Nanobody variants against the glycine cleavage system H protein

A lysine at the tip of a hairpin loop, the residue that carries the lipoyl cofactor in H proteins, marks this site on the glycine cleavage system H protein of Chlorobium chlorochromatii. Nearby strands and a helix present a mix of acidic and hydrophobic side chains. All structures and effects on binding described here are computed predictions, not measurements.

Target sequence: MTIPEDLRYTKDHEWMKLLDDGTALVGITDFAQSELGDIVFVELKADGTTLKTHESFGTVEAVKTVADLFAPVAGEIVASNPELASAEVVNQDPYNAWLIKMKVANPAEVEALLDAAAYRQLIGE

Starting nanobody: QVQLVESGGALVQPGGSLRLSCAASGFIFIIKIMRWYRQAPGKEREWVAGIFTRGGHTSYEDSVEGRFTISRDDARNTVYLQMNSLKPEDTAVYYCAAIEGLGFEDPDYYWGQGTQVTVSS

Residues are numbered sequentially along each chain, not by an antibody scheme. In the starting model, the binder's CDR1 reaches target Glu61, Val66 and Asp68. CDR2 covers the target strands bearing Phe41, Glu43, Thr59 and Glu61, while CDR3 spans from the target's Lys64 hairpin to its helix at Ala32 and Leu36. Each mutant is made from, and compared with, the working design, meaning the best design up to that point.

Mutant 1. In the predictions, Y109R appears to compromise binding. Tyr109 in CDR3 hydrogen bonds to the backbone of target Lys64, and with arginine there the binder cannot be placed reliably. A flexible, charged side chain may be a poor substitute for a hydroxyl held on a rigid ring. Tyr109 stays.

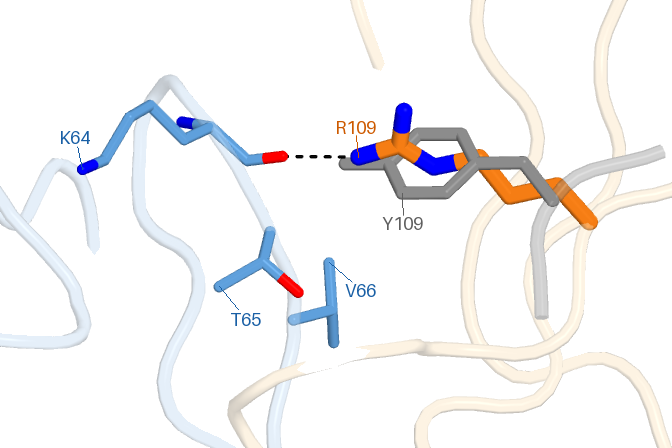
Y109R beside target Lys64, Thr65 and Val66, with the old side chain gray, the new one orange and target residues blue. Throughout, dashed lines are the polar contacts of just the one model drawn; the text follows the consensus of the predictions, so the two can differ.

Mutant 2. The F52Y form of the binder is predicted to grip the target far less tightly. Phe52 in CDR2 lies against target Phe41, Glu43, Thr59 and Glu61. The mutant has no dependable bound structure, but the added hydroxyl plausibly crowds this patch or is buried without a suitable partner. Phe52 is retained.

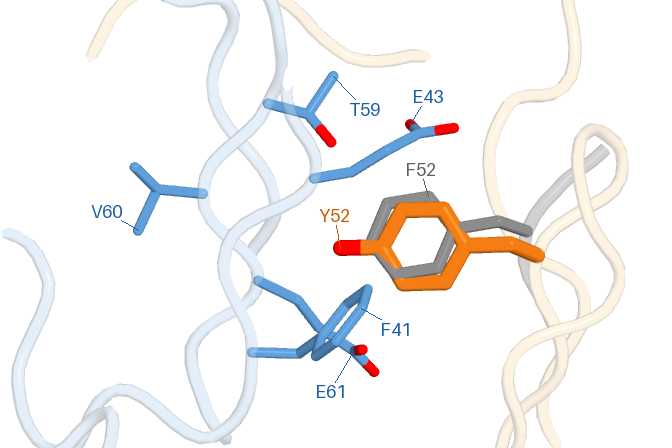
F52Y among target Phe41, Glu43, Thr59 and Glu61.

Mutant 3. With G55S and H57R together, modelled recognition of the target is much poorer. In CDR2, the Gly55 backbone hydrogen bonds to target Glu43, and His57 rests on target Phe41. The mutant's position is uncertain, and this comparison alone cannot separate the two changes. Neither is carried forward.

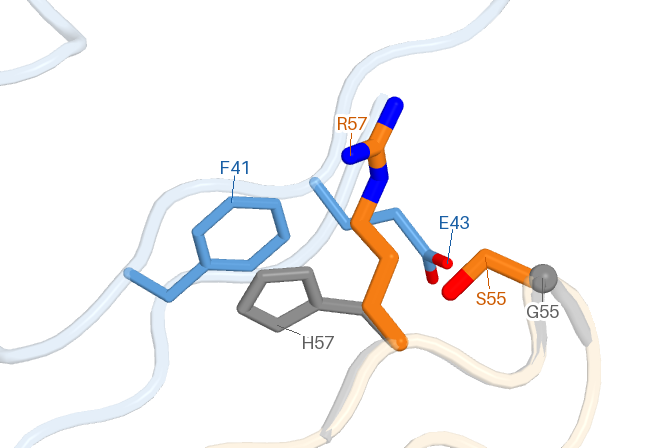
G55S and H57R, superimposed on the working design's pose, near target Phe41 and Glu43.

Mutant 4. For the mutant carrying R54E and G55S, the interface is computed to bind better. Arg54 in CDR2 packs against target Glu43 and forms a salt bridge with it, whereas Glu54 makes no lasting contact. Binder Ser55 hydrogen bonds to Glu43, which Gly55 reaches through its backbone. A short hydroxyl suits a carboxylate and may offset the lost salt bridge, although neither change is tested alone. Both enter the working design.

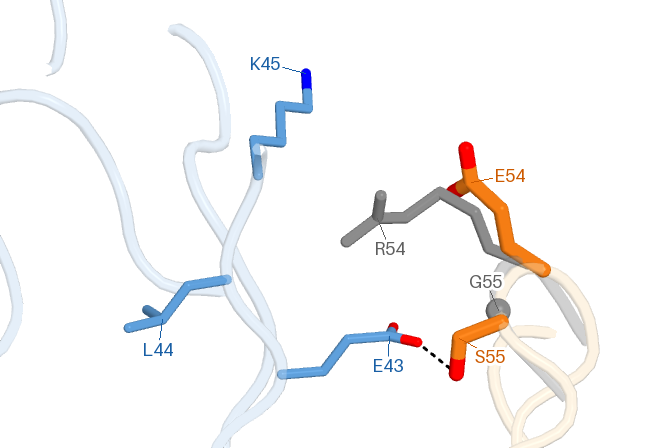
R54E and G55S beside target Glu43, Leu44 and Lys45.

Mutant 5. By computation, H57R with I99V appears to compromise binding severely. His57 in CDR2 contacts target Phe41, and Ile99 in CDR3 contacts target Val66. One change replaces a ring with a long cation and the other shortens a hydrophobic side chain, so either could disturb packing. No clear binding mode emerges, and the pair is dropped.

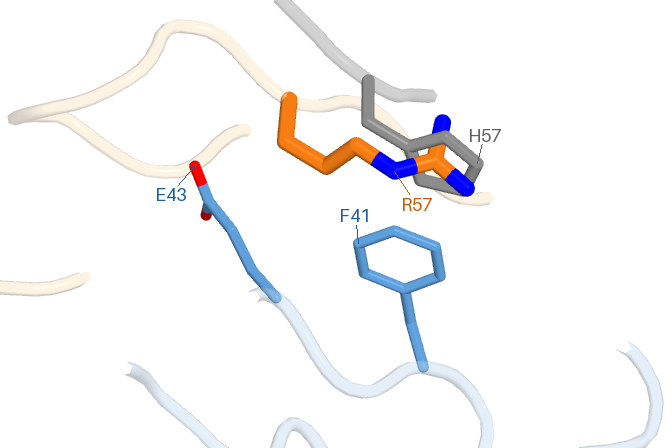
H57R near target Phe41 and Glu43.

Mutant 6. The S59R form is expected to hold the target much more weakly. Ser59 in CDR2 hydrogen bonds to target Glu61. Arginine could in principle pair with that glutamate, yet the mutant gives no trustworthy complex. Binder Ile33, Arg35 and Phe52 already surround Glu61, probably leaving little room for another large cation. Ser59 stays.

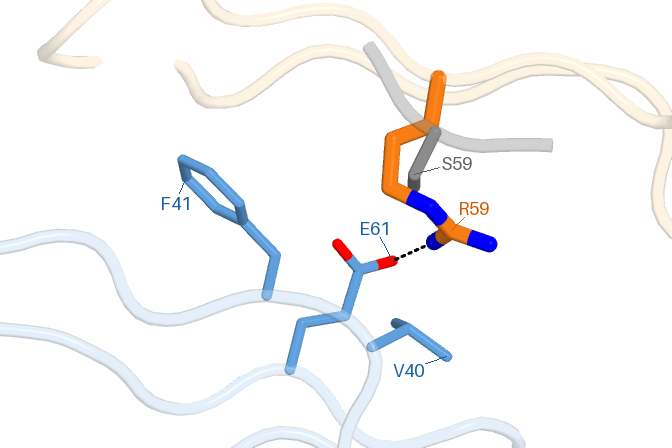
S59R beside target Val40, Phe41 and Glu61.

Mutant 7. In the mutant combining R35K and G101N, predicted recognition is far poorer. Arg35 in CDR1 lies against target Glu61, forms a salt bridge with it and hydrogen bonds to the backbone of target Ala62 and Val63. Gly101 in CDR3 only grazes target Val66 and Asp68. Lysine keeps the charge but lacks arginine's broad array of donors, while asparagine adds bulk. With the mutant's placement unresolved, either could be responsible, and both are set aside.

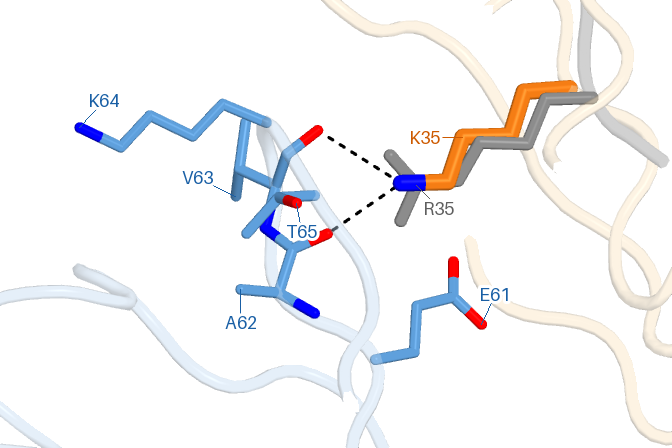
R35K beside the target segment from Glu61 to Thr65.

Mutant 8. With F52S and E105L, the modelled interface binds far worse. Serine removes the CDR2 ring that covers target Phe41, Glu43, Thr59 and Glu61, whereas Glu105 in CDR3 has no consistent contact to lose. The missing ring is the likelier cause, but the changes are not separated and the new contacts cannot be assigned. The working design is unchanged.

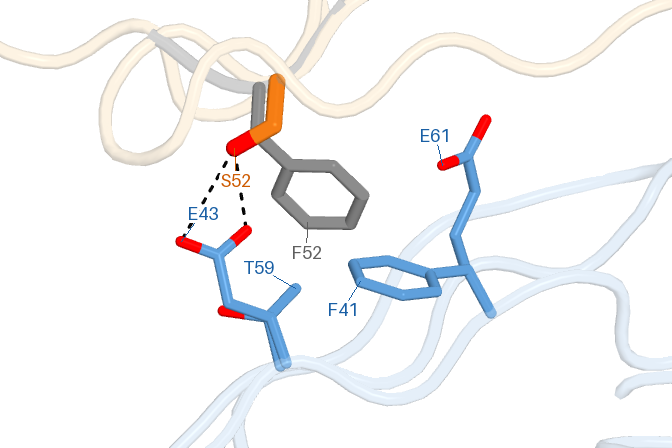
F52S facing target Phe41, Glu43, Thr59 and Glu61.

Mutant 9. In the models, G101A appears to boost binding. Where Gly101 in CDR3 merely brushes target Val66 and Asp68, Ala101 packs against target Ala67 and Asp68. The methyl group may fill a small gap over this strand, and alanine may also make the binder loop less flexible. G101A joins the working design.

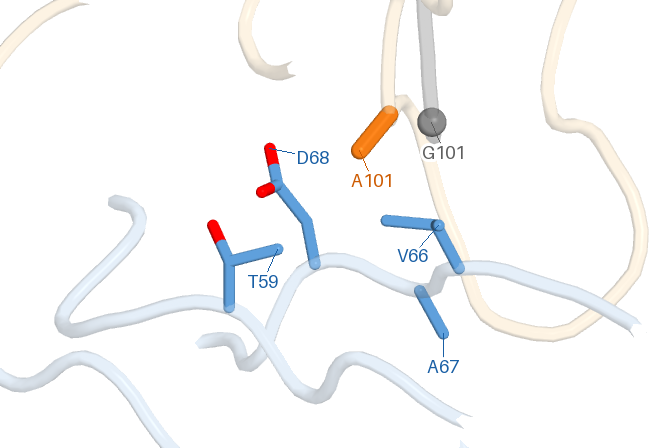
G101A near target Val66, Ala67 and Asp68.

Mutant 10. The I99V form is predicted to grip the target about as tightly as the working design. Both CDR3 side chains rest on target Val66, so isoleucine's extra carbon seems dispensable. This points to H57R as the main liability in mutant 5, although that mutant lacks Ala101. With no clear gain from valine, Ile99 stays.

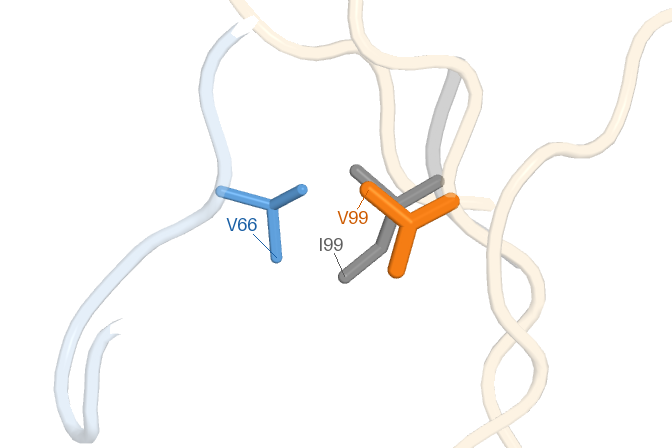
I99V beside target Val66.

Mutant 11. With S55R and H57L, computed recognition of the target falls sharply. In CDR2, Ser55 hydrogen bonds to target Glu43 and His57 lies on target Phe41, but the mutant has no well-defined position on the target. Arginine may be too long to replace the serine, and leucine cannot offer ring-to-ring contact. Their shares of the loss are unknown, and neither is kept.

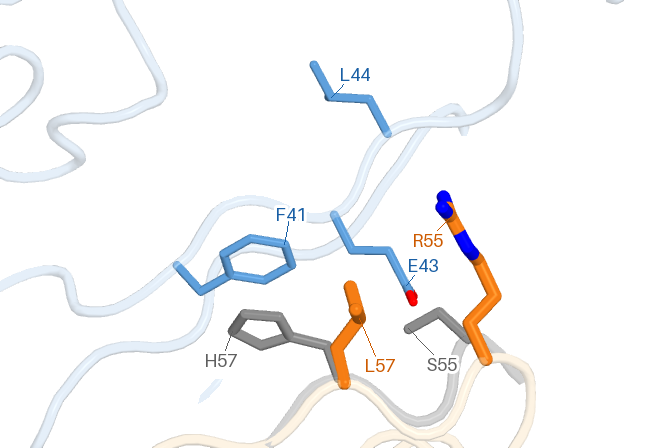
S55R and H57L, overlaid on the working design's pose, near target Phe41, Glu43 and Leu44.

Mutant 12. For I33E combined with A101L, the interface is expected to bind much worse. Ile33 in CDR1 packs against target Glu61 and Val66. Glu33 keeps only the Glu61 contact, bringing two negative charges together. Binder Arg35 also loses its packing against Glu61, while gaining a hydrogen bond to the backbone of target Thr65. In CDR3, Leu101 retains contact with target Ala67 and Asp68 and adds Val66. Charge repulsion is a plausible cause, though leucine's bulk may contribute. Both changes are discarded.

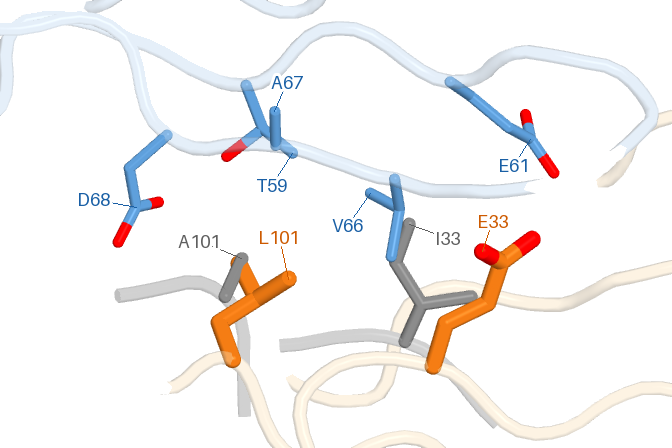
I33E and A101L among target Glu61, Val66, Ala67 and Asp68.

Mutant 13. According to the predictions, H57L alone appears to weaken binding greatly. Leu57 in CDR2 still touches target Phe41, as histidine does, and binder Ser55 gains packing against target Glu43, so the contacts do not explain the loss. Histidine's flat shape or polarity may matter. This change could account for much of the result in mutant 11, and His57 stays.

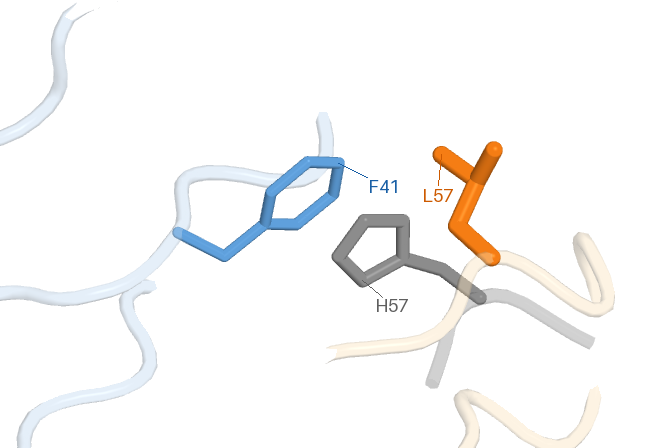
H57L beside target Phe41.

Mutant 14. The form bearing H57R and A101L has a far looser predicted grip on the target. Binder His57 meets target Phe41, and binder Ala101 meets target Ala67 and Asp68, but the complex with the larger replacements is too uncertain to interpret. H57R has now fared poorly with three different partner changes, which implicates it without clearing A101L. Neither is adopted.

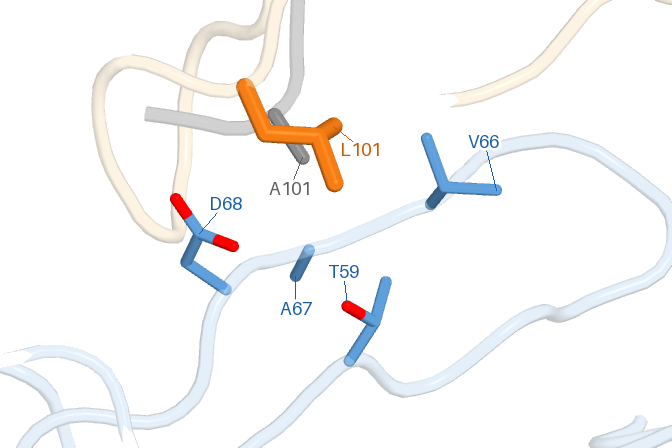
A101L near target Thr59, Val66, Ala67 and Asp68.

Mutant 15. In the E105D mutant, modelled recognition of the target is better. Glu105 in CDR3 has no stable partner, whereas Asp105 packs against target Leu36 and Thr65 and hydrogen bonds to Thr65. The shorter side chain seems to seat its carboxylate between the target's helix and hairpin loop. It also comes near the like charge of target Glu35, a cost that the new contacts apparently outweigh. E105D is carried forward.

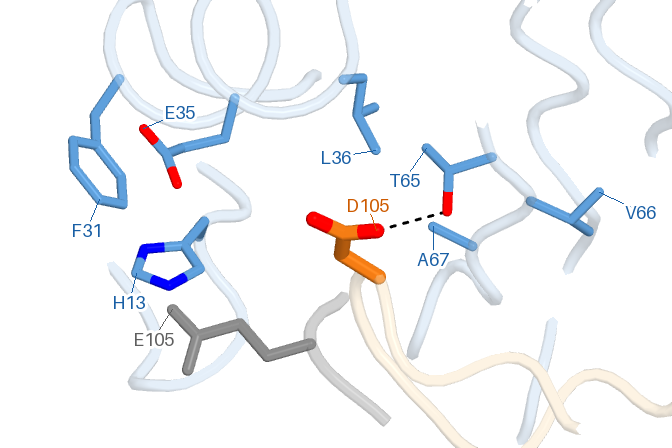
E105D among target Glu35, Leu36 and Thr65.

Mutant 16. For the R35G mutant, the interface is computed to bind far worse. Glycine removes the CDR1 side chain that pairs with target Glu61 and hydrogen bonds to the backbone of target Ala62 and Val63, and no convincing bound arrangement remains. This single change supports Arg35 as an anchor linking the binder to both strand and loop. Arg35 is retained.

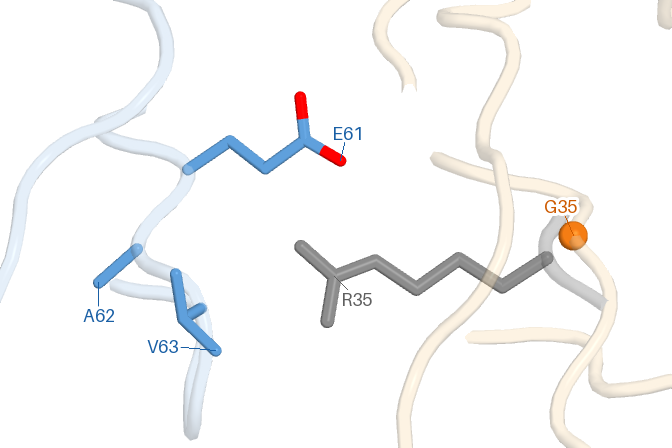
R35G, placed on the working design's pose, beside target Glu61, Ala62 and Val63.

Mutant 17. In the calculations, H57W appears to compromise binding heavily. Trp57 in CDR2 preserves the contact with target Phe41, but in CDR3, Gly103 loses its backbone hydrogen bond with target Asp68. Binder Asp105 also loses its packing against target Leu36 and its hydrogen bond to target Thr65. The larger ring may shift the binder enough to loosen the other end of the interface. His57 stays.

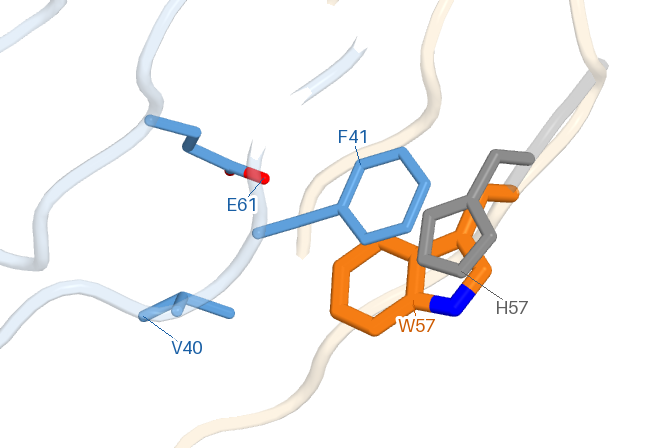
H57W near target Val40, Phe41 and Glu61.

The best design of the series is mutant 15, which carries R54E, G55S, G101A and E105D. It is predicted to bind far better than the starting nanobody, and its interface is modelled with confidence.

Final sequence: QVQLVESGGALVQPGGSLRLSCAASGFIFIIKIMRWYRQAPGKEREWVAGIFTESGHTSYEDSVEGRFTISRDDARNTVYLQMNSLKPEDTAVYYCAAIEALGFDDPDYYWGQGTQVTVSS

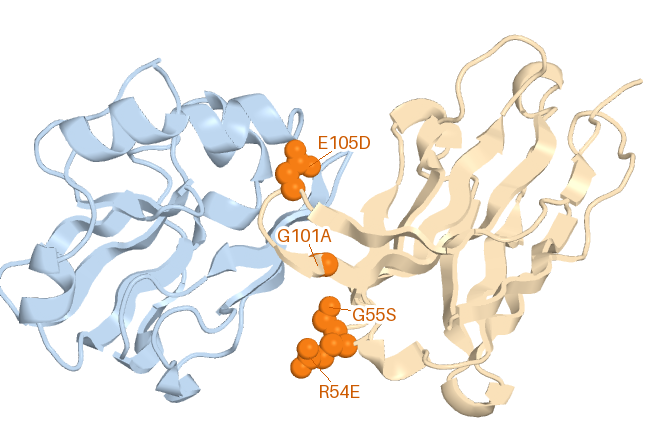
The whole final complex, with the target pale blue, the binder pale orange and the side chains that differ from the start as orange spheres.

The predictions favor a binder organized around target Glu61. Binder Arg35 supplies the countercharge and bonds to the adjacent loop backbone, Ser59 offers a small hydrogen-bonding group, and Ile33 provides nonpolar packing. On the target strands around Phe41, the preferred binder residues are Phe52, with its unsubstituted ring, and the compact, polar ring of His57. Framework Trp47 covers target Val40 and Val63, and CDR3 Phe104 covers target His13 and the helix, although neither is varied here.

Elsewhere, the models favor modest side chains. These are binder Ser55, accompanied by Glu54, at target Glu43, isoleucine or valine at binder position 99 against target Val66, alanine at binder position 101, and binder Asp105 bonded to target Thr65. Ala101 is not among the steady contacts of the final model, where binder Gly103 bonds to the Asp68 backbone, so its benefit may lie partly in shaping CDR3.

The predictions argue against removing Arg35, adding a hydroxyl to Phe52, or replacing His57 with leucine or tryptophan. On the weaker evidence of paired changes, they also disfavor an acid at binder position 33 and larger residues at 101. Although the site is acidic, every mutant that introduces an arginine is predicted to bind worse, which suggests that fit and hydrogen-bond geometry count for more here than added positive charge.